The target is an SCP2 domain-containing protein from Alphaproteobacteria, and the sequence used here may represent just one of its domains. The binder is a helical minibinder of 71 residues.

Target sequence: MALQDIAARLRKELETKTFSGSLKFDCGASGLIVLADGTATTEDRDADCTLRLTEDNLSNLLKGKLNPMTALVTGKIKLSGNPAVAMGLAKLLG

Starting binder: SEEERLLKMDAKDLKKMPQEDRMTKGAAVLYAAKKRGDESKARKLLKEVEEIDKDPNFIQLMRYLVKEFFN

Predicted starting complex, target first:
């Protein structure tokens, strides 16, 4: 799933669900997605929490193929900033 | 083993790292403790982090993980 497809899916989820704060998915050279203000964009900005991971790991996370806790403890996701914001992601997708 | 090395880490070892690395390594230590059923090690590490680390986000993550793994 490409980053634009992921951003579109997240925007669709936000039509019926809420997300508090700002969360950045930083996929390095593949680009990024920022969840904020009721939407998801591919333009960079500061965020309350940043998750660094590969585009493939982000795709698998959203497909339910990668467990978020396993990804954190094995280093597949690197978290910085406010972790409570990242916990809100699980509720959005769950 | 890597698991044994993780279980020997203390809060002073973790504090030497930038926040992103502390988050990852601290989570790995707590998970190693969970796999061994070593709640005492996990709670001791959390207490030490709360005493010497100034990063409230790292403290919040560590508290969350101890609760998730042992409560």
């Amino acid at each position: 799933m490409a980053l634009q497809d992921i951003a579109a899916r997240l925007r669709k989820e936000l039509e019926t669900k809420t997300f508090s704060g700002s969360l950045k998915f930083d996929c390095g050279a593949s680009g990024l997605i920022v969840l904020a203000d009721g939407t998801a964009t591919t333009e960079d900005r500061d965020a309350d929490c940043t998750l660094r991971l590969t585009e493939d790991n982000l795709s698998n996370l959203l497909k339910g193929k990668l467990n978020p806790m396993t990804a954190l403890v094995t280093g597949k996701i690197k978290l910085s900033g406010n972790p409570a914001v990242a916990m809100g992601l699980a509720k959005l997708l769950g | 083993s890597e698991e044994e090395r993780l279980l020997k880490m203390d809060a002073k070892d973790l504090k030497k790292m930038p926040q992103e690395d502390r988050m990852t390594k601290g989570a790995a230590v707590l998970y190693a403790a969970k796999k061994r059923g070593d709640e005492s090690k996990a709670r001791k590490l959390l207490k030490e982090v709360e005493e010497i680390d100034k990063d409230p986000n790292f403290i919040q993550l560590m508290r969350y993980l101890v609760k998730e793994f042992f409560n």

The site on the target comprises M69, L72, V73, P83, A84 and M87 in helices, R52, K78, L79 and S80 in strands, and G81 and N82 in a loop. The binder faces it with helices 3 and 5. Every structure and outcome described here is computed, and none rests on a binding measurement.

Each variant is made from the working design, meaning the best one so far, and is compared with it. The starting binder is the first working design.

## Phenylalanine at 20

What happens when E20F puts an aromatic ring in place of an acid on binder helix 3?

The replacement is predicted to be tolerated, with no clear gain or loss. In the starting design, E20 lies against the target's R52 and K78 and forms a salt bridge with R52. Phenylalanine cannot make that bridge, and the binder adopts a different pose, with F20 against the target's M87 and K91. The result therefore says little about whether a ring suits the original location. The working design keeps E20.

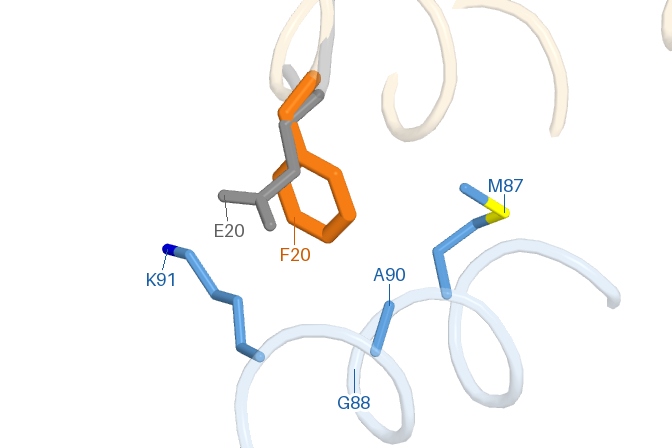
E20F with the old binder laid onto the new pose, showing the old side chain in gray, the new one in orange and target residues M87, G88, A90 and K91 in blue. The close-ups each come from a single predicted structure, whose polar contacts are dashed; the text counts only contacts that most of the models share.

## Positions 20 and 23

How does the binder fare with E20D/M23F, which shortens the acid and adds a ring one turn along the helix?

Predicted affinity falls. The variant has no reliable pose, so its contacts cannot be read. Aspartate keeps the charge of E20 but may not reach the target's R52, while phenylalanine may be too rigid to follow M23 onto the target's L79. Either replacement could be responsible, and neither is kept.

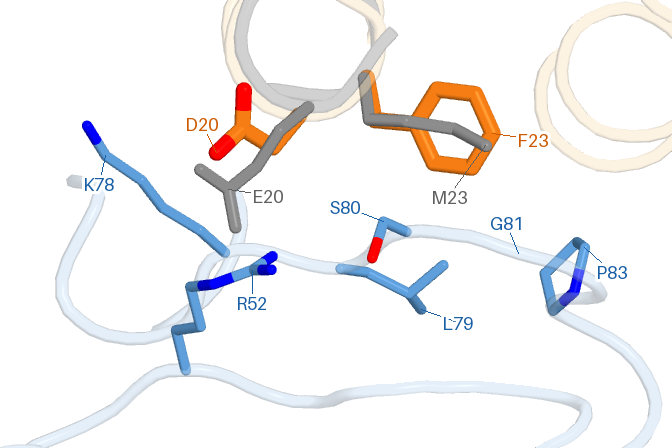
E20D/M23F with target residues R52, K78, L79, S80, G81 and P83.

## Positions 20 and 69

What does E20G/F69N, with one replacement on each interface helix, do to the design?

The pair is computed to be unfavorable, and the binder's placement becomes uncertain. Glycine removes the side chain that pairs with the target's R52, and it also tends to destabilize helices. Asparagine puts a small polar group where the binder's F69 covers the target's hydrophobic M69. Both are plausible costs, but this variant cannot separate them. The starting binder remains the working design.

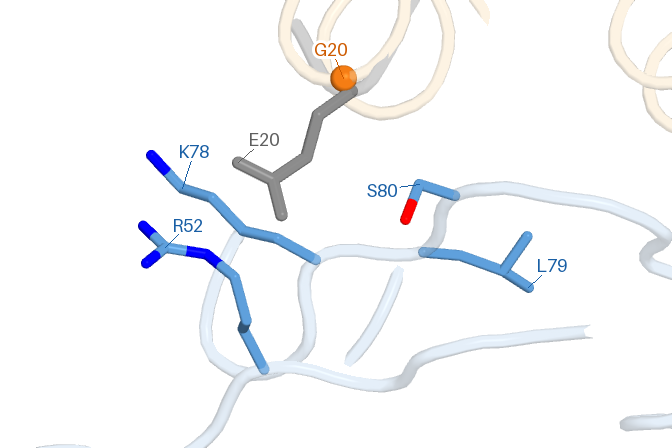
E20G with target residues R52, K78, L79 and S80, the variant laid onto the earlier design's pose.

## Leucine at 28

What is the effect of enlarging an alanine on helix 3 with A28L?

This replacement is predicted to be damaging. The binder's A28 only grazes the target's V73, so a larger hydrophobic group might seem a way to extend the contact. With leucine, however, no dependable pose emerges. One reading is that there is little spare room here and that leucine crowds the target. Alanine stays.

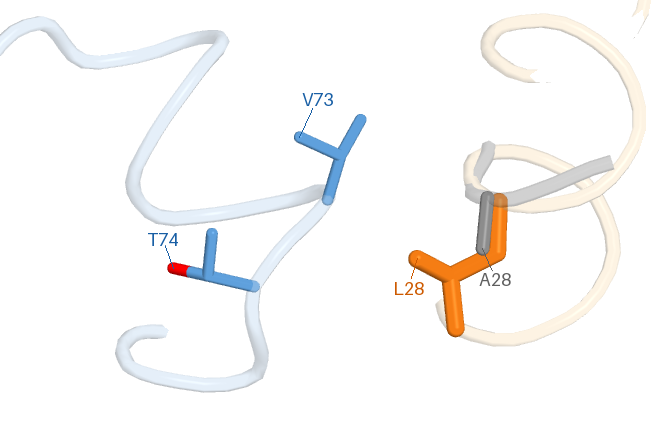
A28L beside target residues V73 and T74.

## Serine at 24

How does removing a methyl group from helix 3, through T24S, affect the design?

Predicted affinity rises. The binder's T24 brushes the target's L72, G75, I77 and K78, and S24 makes similarly light contact with L72, V73, I77 and K78. These small differences do not explain the gain. Possibly serine, which keeps the hydroxyl without the branch, lets the helix settle more comfortably against the target. T24S enters the working design.

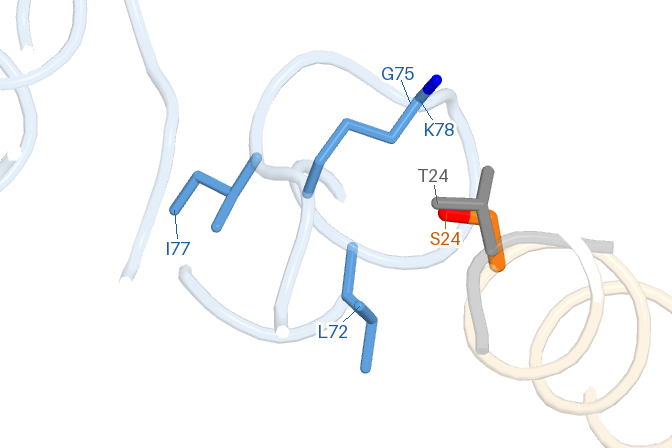
T24S among target residues L72, G75, I77 and K78.

## Serine at 57

What follows when N57S shortens a polar side chain on helix 5?

The change is predicted to be severely damaging. The binder's N57 hydrogen-bonds to the backbone of the target's G81 and rests against G81 and P83, whereas the serine variant cannot be placed with confidence. Glycine leaves its backbone accessible, and an asparagine amide is well suited to bonding with it. Serine can also form hydrogen bonds, but is probably too short to make this one. N57 is retained.

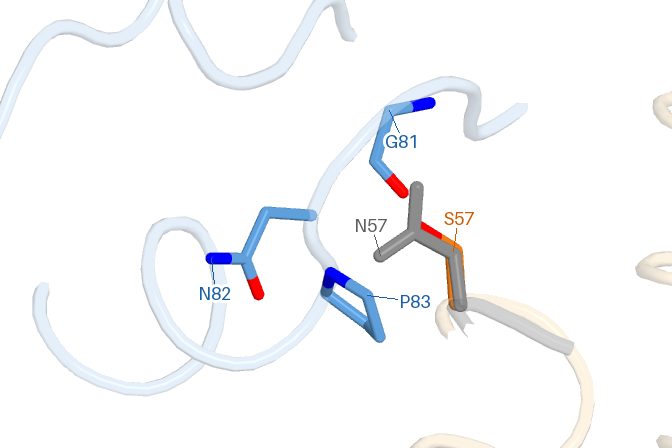
N57S with target residues G81, N82 and P83, the variant laid onto the earlier design's pose.

## Positions 31 and 60

What comes of Y31D/Q60E, which adds an acid to each interface helix?

Together the replacements are predicted to be advantageous. D31 lies against the target's V73, as the tyrosine did, and E60 takes over the glutamine's contact with the target's P83. The binder's Y64 also regains a contact with the target's M69 that it had in the starting design. Neither acid forms a salt bridge with the target, so the cause of the gain is unclear and neither can be credited alone. Both are carried forward.

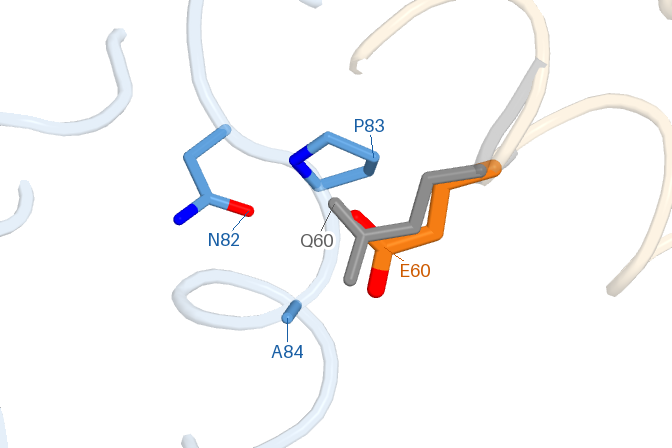
Q60E beside target residues N82, P83 and A84.

## Valine at 31

How does D31V, a swap from charged to hydrophobic, compare with the new working design?

Valine is predicted to be tolerated, leaving affinity about level. D31 contacts the target's V73, and V31 reaches M69 as well. Elsewhere, the binder's D21 gains a salt bridge with the target's K78, and S24 gains a hydrogen bond to the backbone of the target's L72. Against this, the binder's A27 loses V73 and its Y64 loses M69. The gains and losses may cancel, and a charge at 31 appears dispensable. The working design keeps D31.

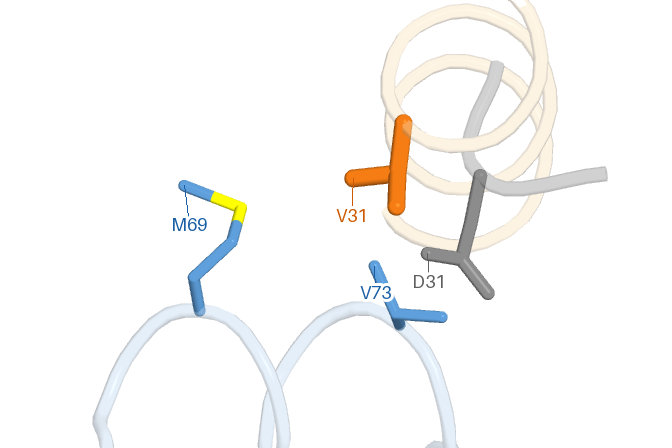
D31V with target residues M69 and V73.

## Glutamine at 20

What happens when E20Q keeps the side chain's shape but removes its charge?

Predicted affinity falls sharply. Q20 still lies against the target's K78, but the salt bridge to R52 is gone. A new bridge between the binder's D21 and K78 does not make up the loss. Because glutamine and glutamate are nearly the same size, the comparison points to the negative charge as what matters in this pose. E20 stays.

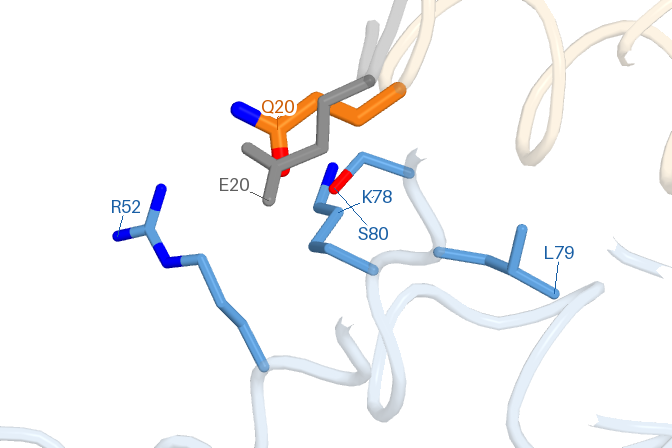
E20Q with target residues R52, K78, L79 and S80.

## Threonine at 19

What is the result of Q19T, which puts a shorter, branched polar residue on helix 3?

The replacement is computed to be unfavorable. The binder's Q19 hydrogen-bonds to the backbone of the target's G81, while T19 makes no lasting contact with the target, presumably for lack of reach. The bridge from the binder's D21 to the target's K78 appears again, without rescuing the variant. Threonine is not adopted.

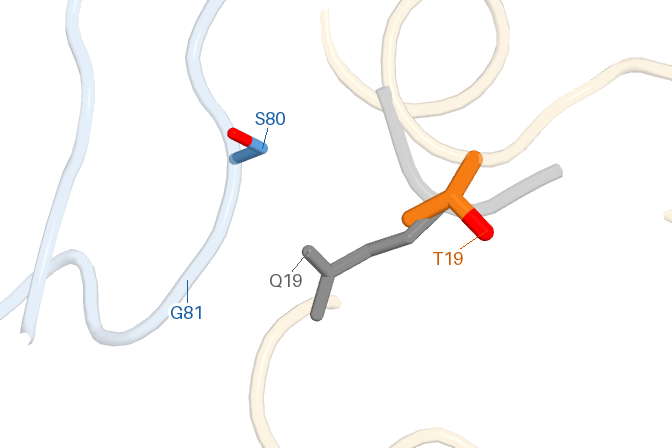
Q19T near target residues S80 and G81.

## Histidine at 19

How does the same position respond to an imidazole ring, with Q19H?

Histidine is computed to be favorable. H19 preserves the glutamine's hydrogen bond to the backbone of the target's G81 and adds packing against S80. Its ring nitrogens lie about as far from the main chain as a glutamine amide does, so it can plausibly serve the same partner while offering a flat face to the neighboring strand. Q19H joins the working design.

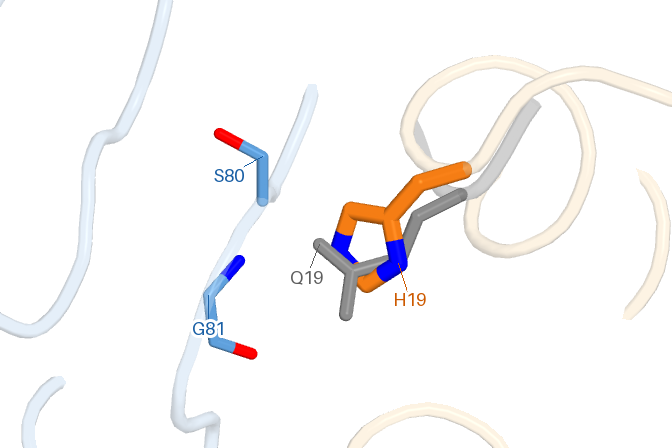
Q19H near target residues S80 and G81.

## Glutamate at 31

What does lengthening an acid by one methylene group, through D31E, bring about?

Predicted affinity falls. Both D31 and E31 lie against the target's V73, so the contacts offer no explanation. Since aspartate and valine perform alike here, compactness may matter more than charge, though that is only an inference. D31 remains.

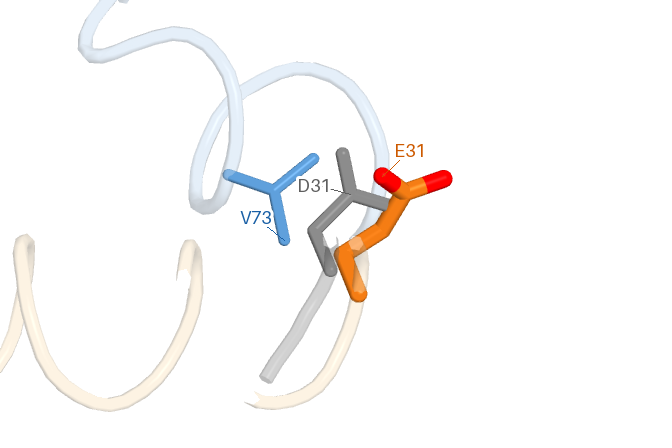
D31E beside target residue V73.

## Tyrosine at 19

How does the design respond when H19Y exchanges one ring for a larger one?

The exchange is computed to be strongly unfavorable. Y19 has no stable contact with the target, giving up both the packing on S80 and the hydrogen bond to G81. The binder's N57 also loses touch with the target's N82. New contacts do form: the binder's D21 pairs with the target's K78, while its S24 bonds to the backbone of the target's L72 and its L61 packs against that residue. They do not compensate. Tyrosine probably holds its polar group too far out to bond with the loop, and H19 is kept.

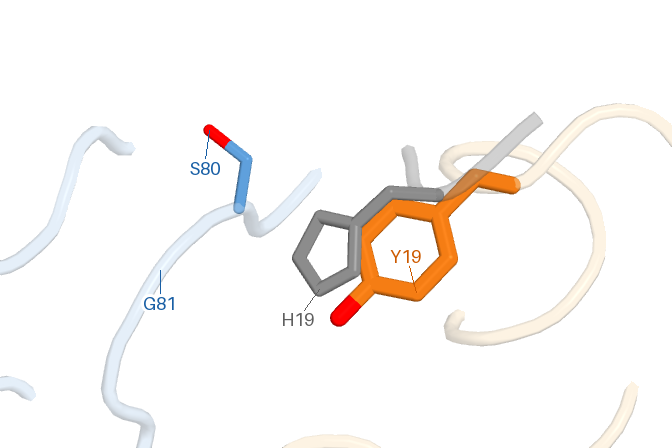
H19Y near target residues S80 and G81.

## Positions 57 and 61

What is the outcome of N57Y/L61V, which enlarges one side chain on helix 5 and shrinks another?

Predicted affinity falls steeply, and no trustworthy pose is found. In the working design, N57 bonds to the backbone of the target's G81 and fits against G81, N82 and P83, while L61 also rests on P83. Tyrosine may be too bulky for this loop, and valine may fall short of the proline. The result agrees with N57S in suggesting that asparagine matters, although L61V could share the blame. Neither is kept.

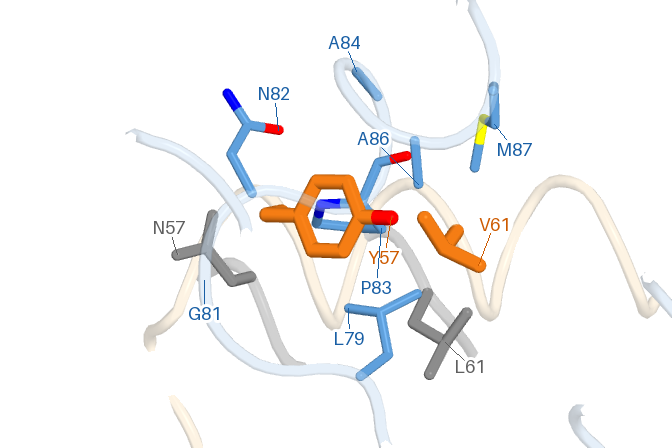
N57Y/L61V with target residues including G81, N82, P83 and M87, the variant laid onto the earlier design's pose.

## Tyrosine at 20

How does E20Y, which offers both a ring and a hydroxyl, affect the design?

It is predicted to be highly damaging. Y20 spreads across the target's R52, K78, L79 and S80 but cannot form the glutamate's salt bridge with R52. Broader packing seems a poor substitute for that charge pair. The tolerated E20F does not contradict this, since it was made in the starting binder and took a different pose. The working design is unchanged.

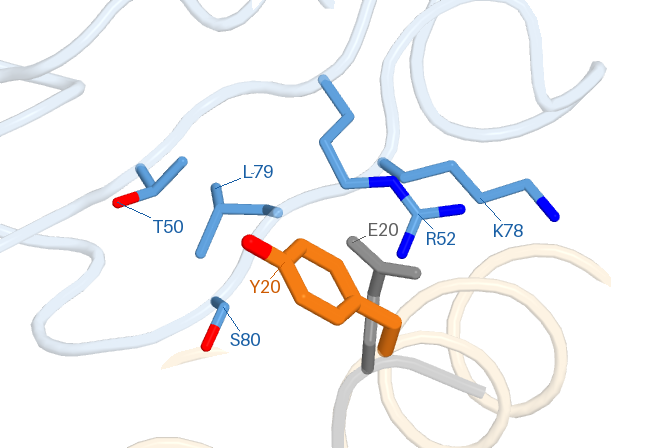
E20Y with target residues T50, R52, K78, L79 and S80.

## Alanine at 20

What happens when E20A trims the side chain to a methyl group?

Predicted affinity again falls a long way. A20 only skims the target's L79 and S80, losing both the bridge to R52 and the packing on K78. Alanine is small and favors helices, so the loss of those interactions is a likelier cause than crowding or a weakened helix. Glutamate is retained.

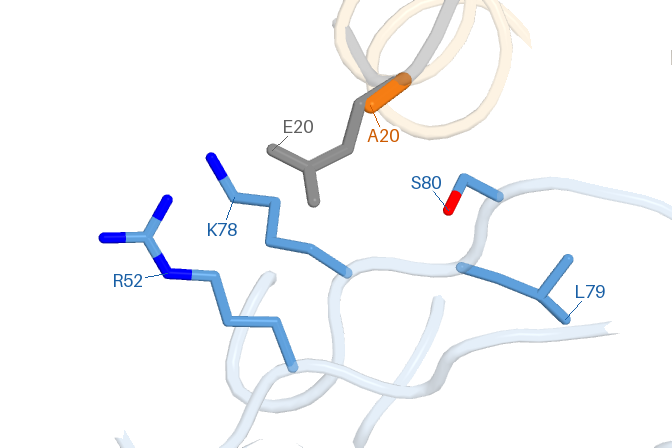
E20A with target residues R52, K78, L79 and S80.

## Positions 20 and 60

How does the binder do with E20N/E60Y, which exchanges two acids for an amide and a ring?

The combination is computed to be very unfavorable. N20 makes only faint contact with the target's R52, K78 and L79, with no salt bridge, although the binder's D21 pairs with K78. Y60 keeps the glutamate's contact with the target's P83 and extends to A84. Given E20Q and E20A, the missing bridge to R52 could account for the decline, but the tyrosine's own effect is unknown. Neither replacement is carried forward.

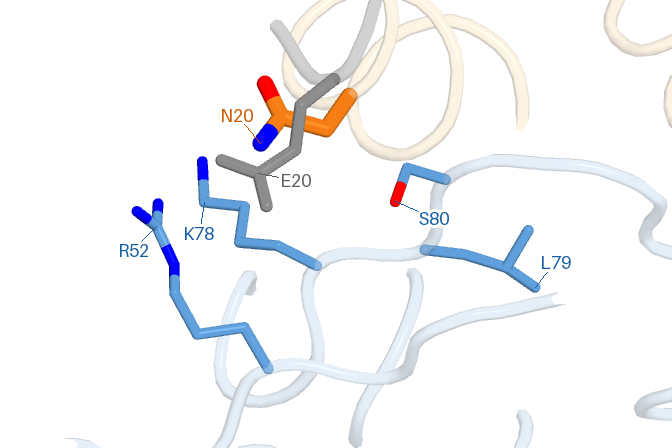
E20N with target residues R52, K78, L79 and S80.

## Arginine at 23

What is the effect of M23R, which trades a long nonpolar side chain for a long charged one?

Predicted affinity falls heavily. The binder's M23 rests on the target's L79, whereas the arginine variant has no well-defined pose. A charged group is costly to bury against leucine, and the target's nearby R52 and K78 may repel it as well. M23 stays.

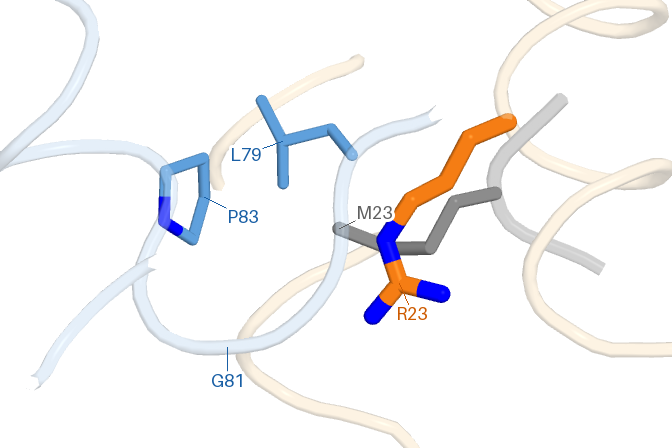
M23R with target residues L79, G81 and P83.

## The final design

The best design carries Q19H/T24S/Y31D/Q60E. Its predicted affinity is far higher than that of the starting binder, and its interface is modelled with confidence.

Final binder: SEEERLLKMDAKDLKKMPHEDRMSKGAAVLDAAKKRGDESKARKLLKEVEEIDKDPNFIELMRYLVKEFFN

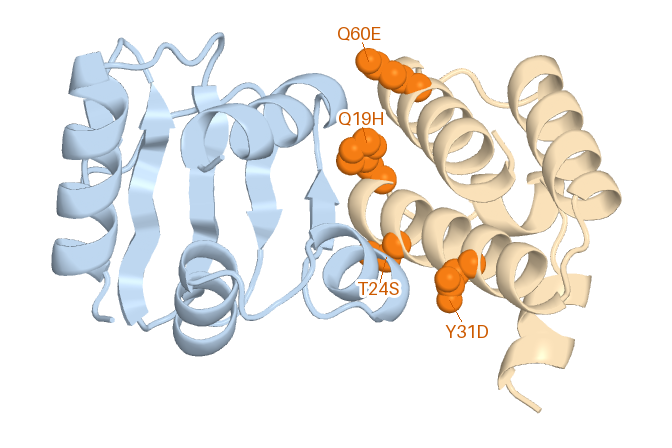
The whole final complex, with the target in pale blue, the binder in pale orange and the side chains that differ from the start as orange spheres.

## What the target wants

The predictions favor a binder with well-placed polar groups along the target's strands and loop. Binder position 20 needs glutamate to pair with the target's R52 in this pose, and neither a neutral amide, extra packing nor a bridge from D21 to K78 substitutes for it. The backbone of the target's G81 is best served by histidine at binder position 19, with glutamine next, and by asparagine at 57. Threonine or tyrosine at 19 and serine at 57 are best avoided.

Beside these polar contacts, the modelled interface is largely hydrophobic. The binder's M23 covers the target's L79, A27 meets L72 and V73, and L61 sits on P83. The binder's Y64, L65 and F69 gather around the target's M69. Most of these positions are not tested individually, but the predictions argue against arginine at 23.

Where helix 3 passes the target's L72 and V73, compact side chains are favored: serine over threonine at 24, alanine over leucine at 28, and aspartate or valine over glutamate at 31. Glutamate at 60 is supported only in combination with Y31D. Overall, the predictions favor preserving the charge pair with R52 and the hydrogen bonds to G81, and they discourage adding bulk merely to touch more of the target.